# Designing a nanobody against a probable Fe(2+)-trafficking protein

The target is a probable Fe(2+)-trafficking protein from Gammaproteobacteria: MSRTVMCRLHKEELPGLAKPPFPGARGEDIFQNISQKAWDEWQHHQTMIINERHLNMMDAKDRKYLMGEMDKYFAGEEFEQAEGYVPPSE

The starting nanobody, numbered sequentially along its chain: QVQLVESGGGLVQAGGSLRLSCAASGYTSSINVMGWYRQAPGKERELVAGILLSIGKLYYADSVKGRFTISRDNAKNTVYLQMNSLKPEDTAVYYCAAIELGSPDADYWGQGTQVTVSS

Co-folded model of the target and the binder:
Amino acid sequence: MSRTVMCRLHKEELPGLAKPPFPGARGEDIFQNISQKAWDEWQHHQTMIINERHLNMMDAKDRKYLMGEMDKYFAGEEFEQAEGYVPPSE
Amino acid sequence: QVQLVESGGGLVQAGGSLRLSCAASGYTSSINVMGWYRQAPGKERELVAGILLSIGKLYYADSVKGRFTISRDNAKNTVYLQMNSLKPEDTAVYYCAAIELGSPDADYWGQGTQVTVSS
């Protein structure tokens, strides 16, 4: 565990992932800019979405929906400041 | 990166049973979902069954509910499809799939195993 990143979500240097979580630009962005801590938090949040929305992860439309939620999750704090919007937290 | 090898297909009479296995190897730590699709000649590929590995949530096509059971072993590198009460319409090539939920472009597929149910 030798690398850290400036975590986009937590706004501090934290341990990064050992490797990109998947190939391509989205995976590389996460590798460079999202801490392991933030990634683990998303994994938990992802599970809650799947259960609450009854997503079928064998269905491509449901996977696309979940990917969109991931993009919002990792952009949300910067996005929040620009909008002044406060989503409900449950 | 991830290789999937199906086994267990074959010829069986209607009413019989088969058990398919799918062994995953390689870079499996990023795989979140494993499951089975099938494609009969002249038809589109369809979902059969799947399992969300993190919490064990199971998914089944309506056409196989009550007859097919998906499961995995404790090592989570192998999933099984127990197919009971087989019908001729179950005849198809069965494909194992592994899916990374964080990347919709990174699905992995096996080469397929033939299941033939004679009447």
């Amino acid at each position: 565990m030798s690398r850290t990143v400036m975590c986009r979500l937590h706004k501090e240097e934290l341990p990064g992932l050992a490797k990109p979580p998947f190939p391509g630009a989205r995976g590389e962005d996460i590798f460079q800019n999202i801490s392991q801590k933030a990634w683990d938090e998303w994994q938990h949040h992802q599970t809650m979405i799947i259960n609450e929305r009854h997503l079928n992860m064998m269905d491509a439309k449901d996977r696309k929906y979940l990917m969109g939620e991931m993009d919002k999750y990792f952009a949300g704090e910067e996005f929040e400041q620009a909008e002044g919007y406060v989503p409900p937290s449950e | 990166q991830v290789q999937l090898v199906e086994s267990g297909g074959g010829l069986v009479q209607a009413g019989g049973s088969l058990r398919l296995s799918c062994a995953a190897s390689g870079y499996t730590s990023s795989i979140n979902v494993m499951g089975w699709y099938r494609q009969a000649p002249g038809k589109e590929r369809e979902l059969v069954a799947g399992i969300l590995l993190s919490i064990g949530k199971l998914y089944y096509a309506d056409s196989v509910k009550g007859r097919f059971t998906i499961s995995r072993d404790n090592a989570k590198n192998t999933v099984y499809l127990q197919m009971n009460s087989l019908k001729p319409e179950d005849t198809a090539v069965y494909y194992c799939a592994a899916i990374e939920l964080g990347s919709p472009d990174a699905d992995y597929w096996g080469q397929g195993t033939q299941v033939t149910v004679s009447s």

Every structure and binding effect described here is a computed prediction, and nothing has been measured.

## The tip of CDR3 and the neighboring loops

What happens with valine in place of the binder's Gly102, in CDR3? Predicted binding is about the same. Glycine only grazes the target's Phe22, Arg26 and Met67, whereas valine rests against Phe22, Met67 and Met70 and hydrogen-bonds through its backbone to Arg26. These greasy neighbors should suit valine, yet the added contact brings no clear gain, and the starting design remains the template.

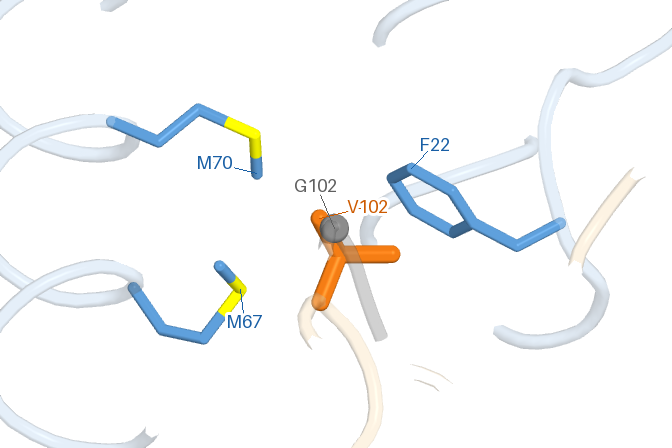
Valine in place of Gly102 near the target's Phe22, Met67 and Met70, with the old side chain gray, the new one orange and target residues blue. Here and below, any dashes link polar atoms that lie close in one sampled model; a bond that most other predictions lack is treated as absent in the text.

How about lysine in place of Gly102, together with methionine in place of Ser30 in CDR1? The pair is predicted to bind worse. Ser30 originally just brushes the target's Pro21, and the variant cannot be placed reliably, so its contacts are unknown. A positive charge may sit poorly among nonpolar residues and near the target's Arg26, but either mutation could be responsible.

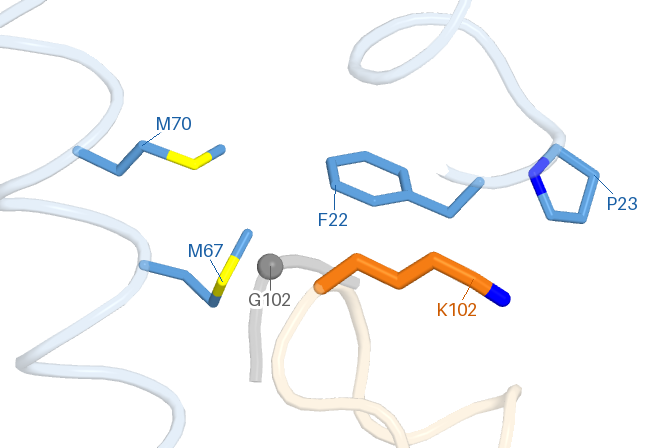
Lysine in place of Gly102, with the target's Phe22, Pro23, Met67 and Met70.

Does leucine in place of Gly102 make a difference? Predicted binding hardly changes. Leucine leans on the target's Phe22, which glycine scarcely reaches. This template seems to tolerate a nonpolar side chain here without profiting from it, and it keeps its glycine.

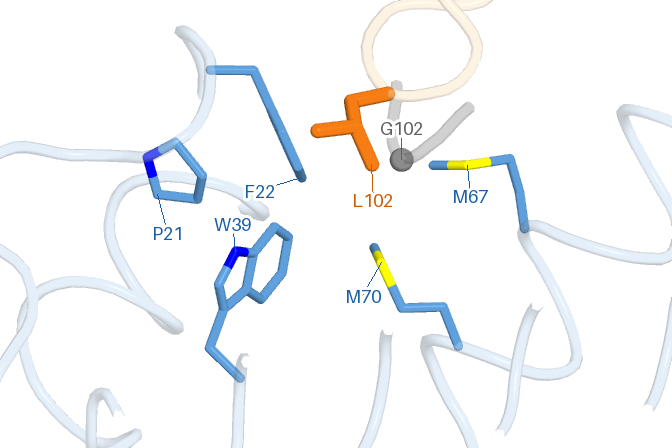
Leucine in place of Gly102, with the target's Pro21, Phe22, Trp39, Met67 and Met70.

What if CDR2 takes isoleucine in place of Gly50 and phenylalanine in place of Leu52? This is predicted to destabilize the complex. In the template, Gly50 lies at the edge of the target's Met58, while Leu52 nestles against the target's Ile50 and Met57. The variant has no dependable modelled arrangement. Crowding is plausible, since both side chains grow, but their effects cannot be separated.

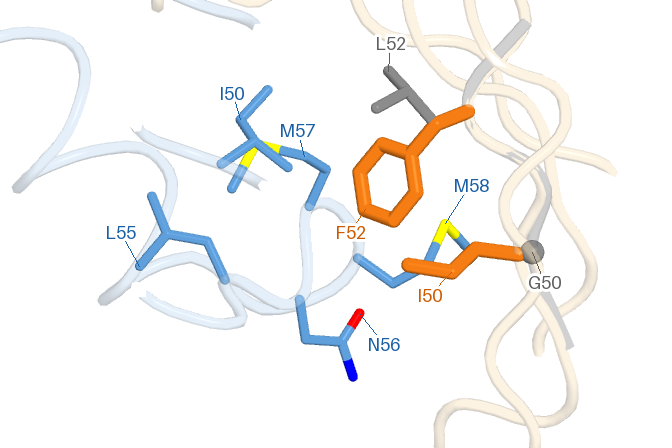
Phenylalanine in place of Leu52 and isoleucine in place of Gly50, laid onto the earlier design's pose, with the target's Ile50, Leu55, Asn56, Met57 and Met58.

## The flanks of CDR3 and CDR1

What comes of aspartate in place of Asn32 in CDR1, along with glutamate in place of Asp107 in CDR3? The design is predicted to bind better, and it becomes the template. Neither residue at binder position 32 has a lasting contact, and both acids at 107 form a salt bridge with the target's Arg63.

Elsewhere, the binder's Ser103 meets the target's Arg26, the binder's Asp105 meets Arg63, and its Tyr59 trades side-chain contact with Met58 for Leu55. Glutamate's extra methylene may let the bridge form more comfortably, though this round alone cannot assign the credit.

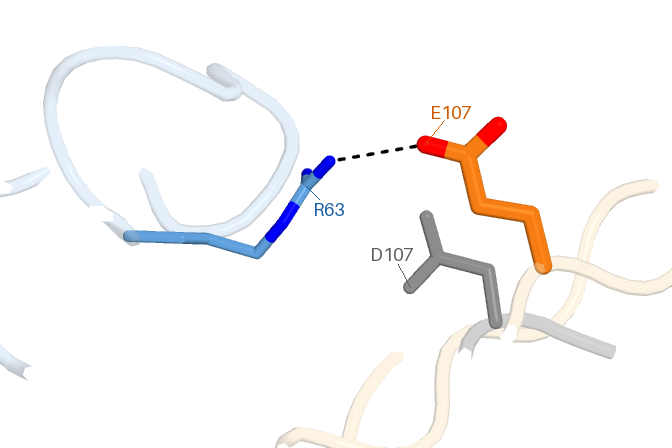
Glutamate in place of Asp107, with the target's Arg63.

And phenylalanine in place of Glu100, in CDR3? It is predicted to bind far better, so it joins Asp32 and Glu107 in the template. Glutamate only skims the target's Pro23, while phenylalanine lies against both Phe22 and Pro23. An aromatic ring offers this loop a broad nonpolar face, without the cost of pulling a charge out of water.

The binder's Gln1 also reaches Pro23, and its Tyr27 touches Phe22 and hydrogen-bonds to the backbone of the target's Pro20. These gains apparently outweigh the contacts lost by the binder's Val33 with Met57 and Met58, and by its Tyr59 with Leu55.

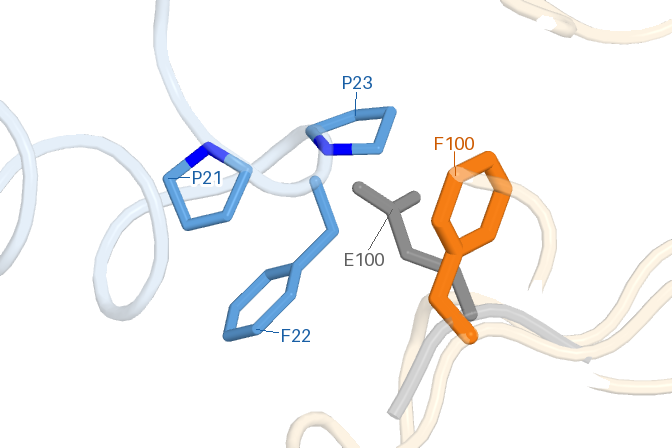
Phenylalanine in place of Glu100, with the old binder laid onto the new pose and the target's Pro21, Phe22 and Pro23 shown.

What about aspartate in place of Ser29 in CDR1, plus glutamate in place of Pro104 in CDR3? Binding is predicted to be worse. The binder's Ser29 hydrogen-bonds to the target's Lys19, but aspartate hardly reaches that lysine despite its opposite charge. Glu104 keeps proline's contact with the target's Met67 and adds Arg26.

The binder's Glu107 also presses closer to Arg63, while its Leu52 loses Met57. Either mutation may be the cause, but an acid near a basic residue evidently does not guarantee a salt bridge.

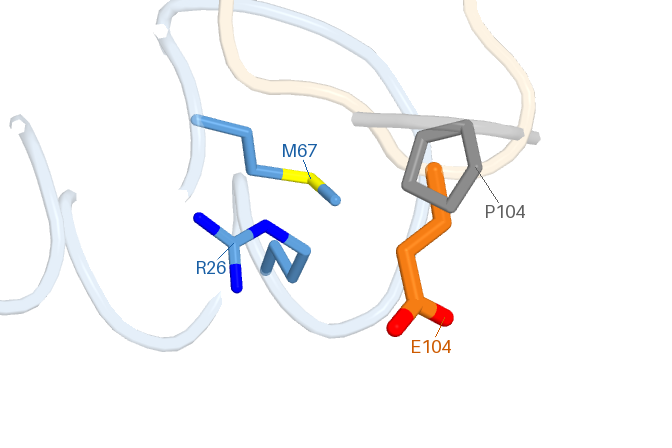
Glutamate in place of Pro104, with the target's Arg26 and Met67.

## Around the target's Met58, Pro23 and Arg63

How does the binder fare with tyrosine in place of Gly35 in CDR1 and asparagine in place of Ile55 in CDR2? It is predicted to bind far worse. Tyrosine presses against the target's Met58, which glycine only approaches, and asparagine largely gives up isoleucine's contact with the target's Thr47.

Although the binder's Pro104 gains Arg63, its Tyr37 loses Met58 altogether, including a hydrogen bond to that residue's backbone. Its Tyr59 likewise loses a bond to the backbone of Leu55. The new ring may push this target loop away, though Asn55 could share the blame.

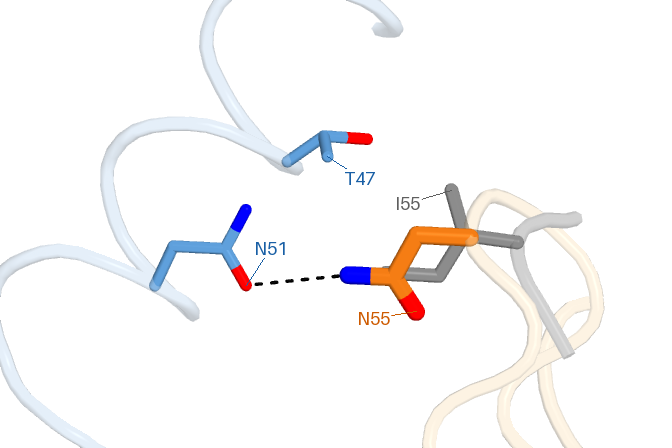
Asparagine in place of Ile55, with the target's Thr47 and Asn51.

What does arginine do in place of the binder's Phe100? It is predicted to destabilize the complex greatly. Arginine still touches the target's Pro23 but loses Phe22, and the binder's Gln1 and Tyr27 lose the contacts that arrived with the ring. Renewed contacts from the binder's Val33 to Met57 and Met58, and from its Lys57 to Ile50, do not compensate. Both charges have now fared far worse than phenylalanine, suggesting that this spot wants a nonpolar ring.

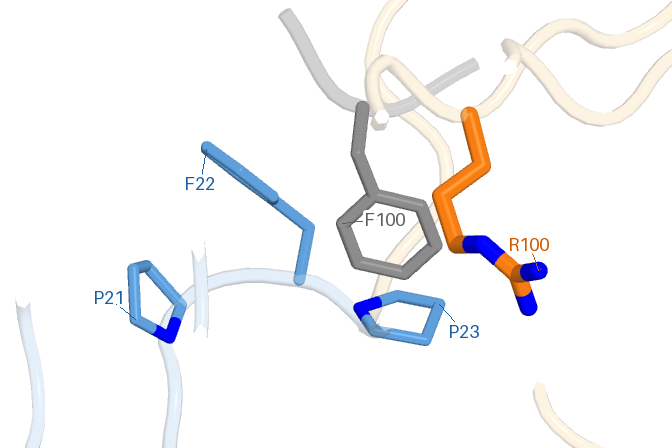
Arginine in place of Phe100, with the target's Pro21, Phe22 and Pro23.

Does methionine in place of Tyr108, in CDR3, matter? The variant is predicted to bind worse. Tyrosine makes only glancing contact with the target's Pro23, methionine makes no steady contact, and the binder's Gln1 loses Pro23 too. The tyrosine may help by bracing its neighbors.

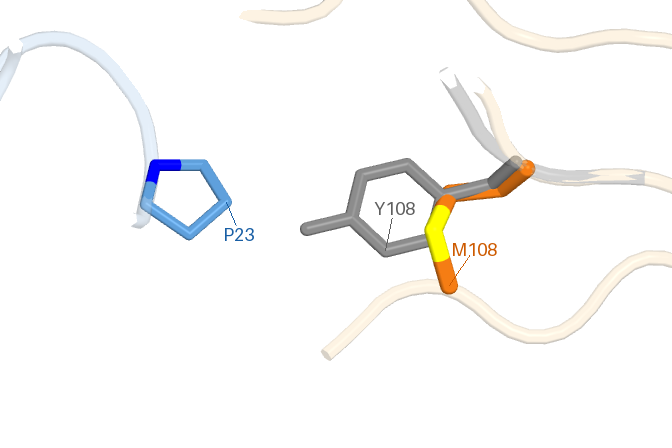
Methionine in place of Tyr108, with the target's Pro23.

What if aspartate returns in place of the binder's Glu107? The prediction is a less stable complex. The salt bridge to the target's Arg63 survives, but the binder's Leu52 loses Met57. This round isolates the acid's length and favors glutamate, perhaps because it reaches Arg63 without shifting the rest of the binder.

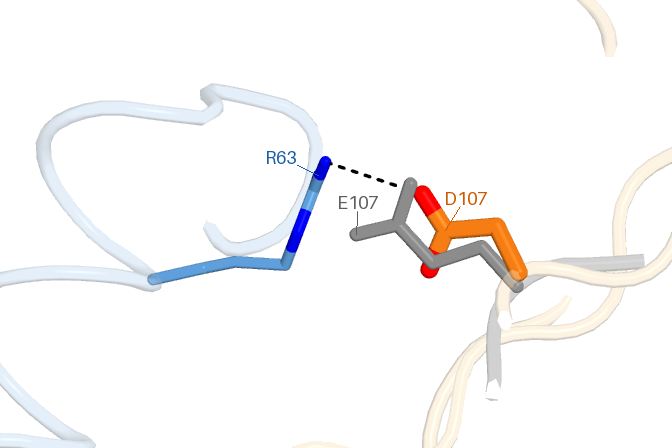
Aspartate in place of Glu107, with the target's Arg63.

And what of glutamate in place of Gly35 in CDR1? This design is predicted to bind far worse. Unlike glycine, glutamate makes firm contact with the target's Met58, and it forms a salt bridge with Arg63. However, the binder's Tyr27, Ser29 and Tyr37 lose their hydrogen bonds to the target's Pro20, Lys19 and Met58, respectively. Both replacements of Gly35 coincide with Tyr37 losing its bond, which suggests that Met58 needs the room glycine leaves.

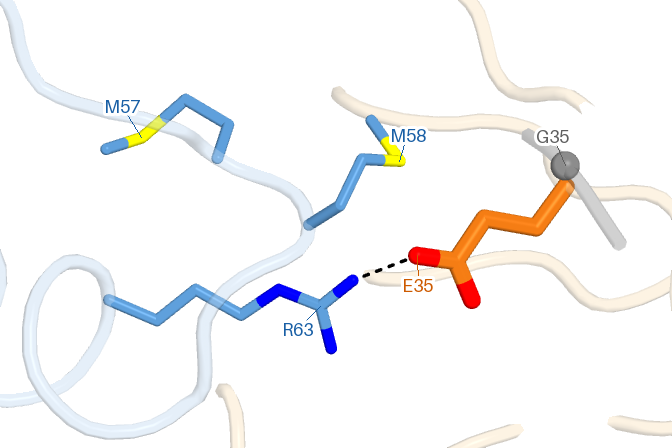
Glutamate in place of Gly35, with the target's Met57, Met58 and Arg63.

## CDR3 and CDR2 against the target's helices and loops

What follows from leucine in place of Pro104 in CDR3? Predicted binding stays about level, and the template keeps proline. Leucine retains the contact with the target's Met67 and extends to Arg63 and Lys64. Its wider reach may merely offset the loss of proline's rigidity.

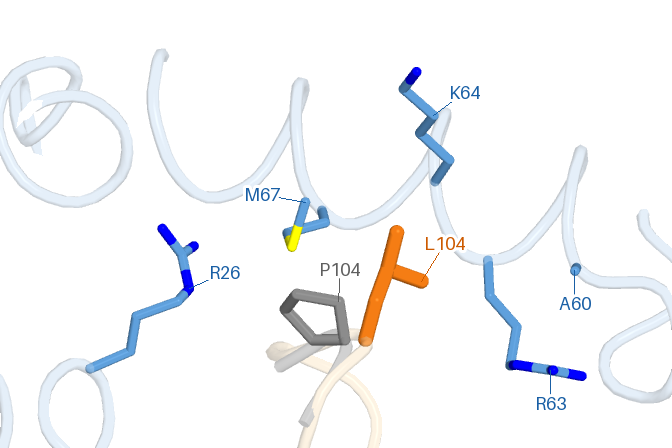
Leucine in place of Pro104, with the target's Arg26, Ala60, Arg63, Lys64 and Met67.

How do arginine in place of Phe100 and aspartate in place of Glu107 behave together in CDR3? The combination is predicted to bind far worse, consistent with each mutation alone. Aspartate keeps the bridge to the target's Arg63, but arginine holds only Pro23 and loses Phe22. The binder's Gln1 and Tyr27 again surrender their contacts with Pro23, Pro20 and Phe22, while its Val33 regains Met58.

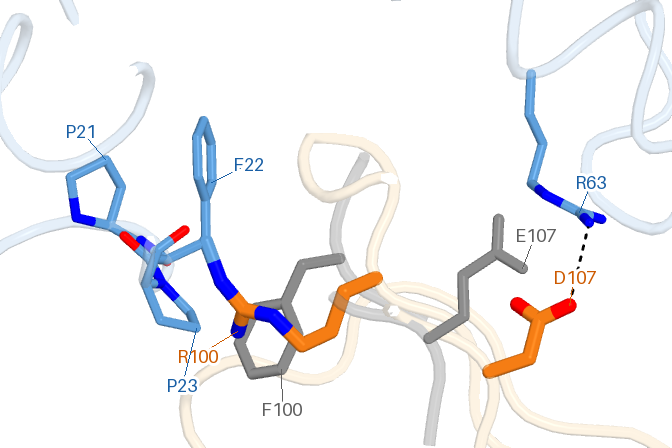
Arginine in place of Phe100 and aspartate in place of Glu107, with the target's Pro21, Phe22, Pro23 and Arg63.

What does leucine in place of the binder's Gly102 do in the current template? This time it is predicted to destabilize the complex severely. Glycine now makes a backbone hydrogen bond to the target's Arg26. Leucine preserves that bond and reaches the target's Phe22, Trp39, Trp42 and Met70, while the binder's Tyr108 settles against Pro23.

These contacts do not explain the loss. With Phe100 in place, CDR3 may sit too snugly to take leucine without strain. A mutation that is neutral in one template can be costly in another.

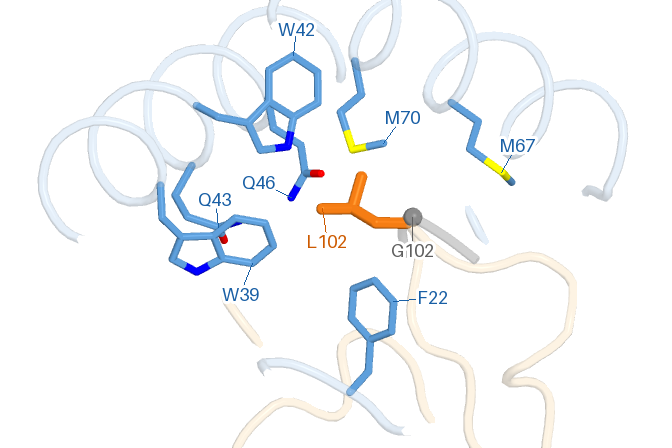
Leucine in place of Gly102, with the target's Phe22, Trp39, Trp42, Gln43, Gln46, Met67 and Met70.

What is the effect of leucine in place of Tyr59 in CDR2, with alanine in place of Glu107 in CDR3? Much worse binding is predicted. Leucine still touches the target's Asn56 and Met58, but it loses Met57 and lacks the hydroxyl that bonds to the backbone of Leu55. Alanine cannot bridge to the target's Arg63, and the binder's Leu52 also slips off Met57. Both mutations remove polar anchors, so neither can be singled out.

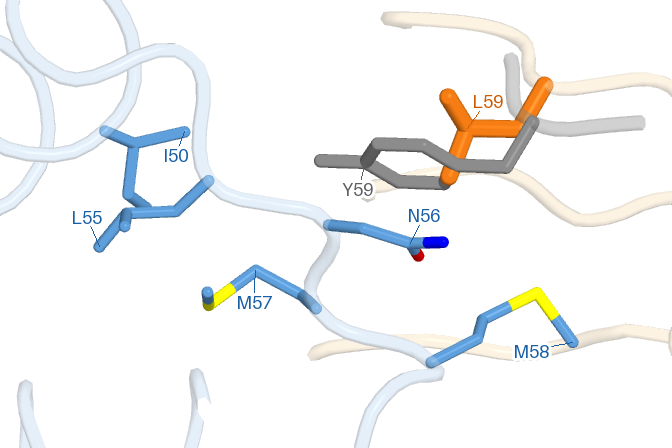
Leucine in place of Tyr59, with the target's Ile50, Leu55, Asn56, Met57 and Met58.

## What this target wants from a binder

The best design carries Asp32, Phe100 and Glu107 and is predicted to bind far better than the starting nanobody: QVQLVESGGGLVQAGGSLRLSCAASGYTSSIDVMGWYRQAPGKERELVAGILLSIGKLYYADSVKGRFTISRDNAKNTVYLQMNSLKPEDTAVYYCAAIFLGSPDAEYWGQGTQVTVSS

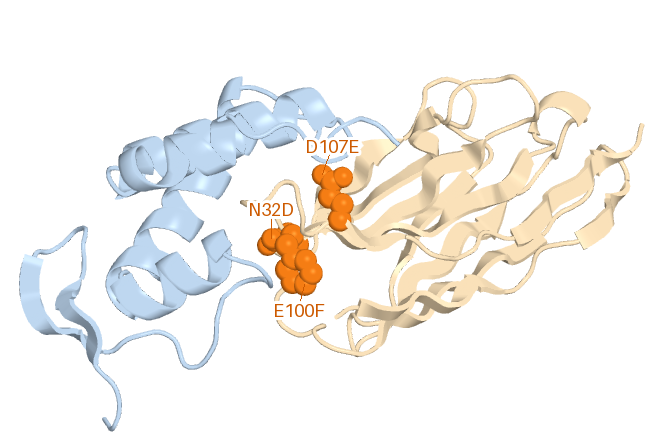
The whole final complex, with the target pale blue, the binder pale orange and the side chains that differ from the start as orange spheres.

The predictions favor an aromatic ring at binder position 100, lying against the target's Phe22 and Pro23. The binder's Gln1, Tyr27 and Ser29 extend the hold on that loop, apparently helped by Tyr108. At 107, they favor glutamate over aspartate as the partner for the target's Arg63. The contribution of the binder's Asp32 remains unknown.

The modelled interface also rests on the binder's Tyr37 and Tyr59, which hydrogen-bond to the backbone of the target's loop from Leu55 to Met58. Nonpolar binder residues complete it: Leu47 meets Met58, Leu52 meets Ile50 and Met57, Ile55 meets Thr47, and Ile99 and Leu101 lie along Arg63. Either proline or leucine suits binder position 104, beside the target's Met67.

The predictions argue against a charge at binder position 100, against filling the space at Gly35 and, in the best design, against bulk at Gly102. They also discourage enlarging Gly50 and Leu52 together. Added contacts, even salt bridges, are not favored when they come at the cost of the existing hydrogen bonds.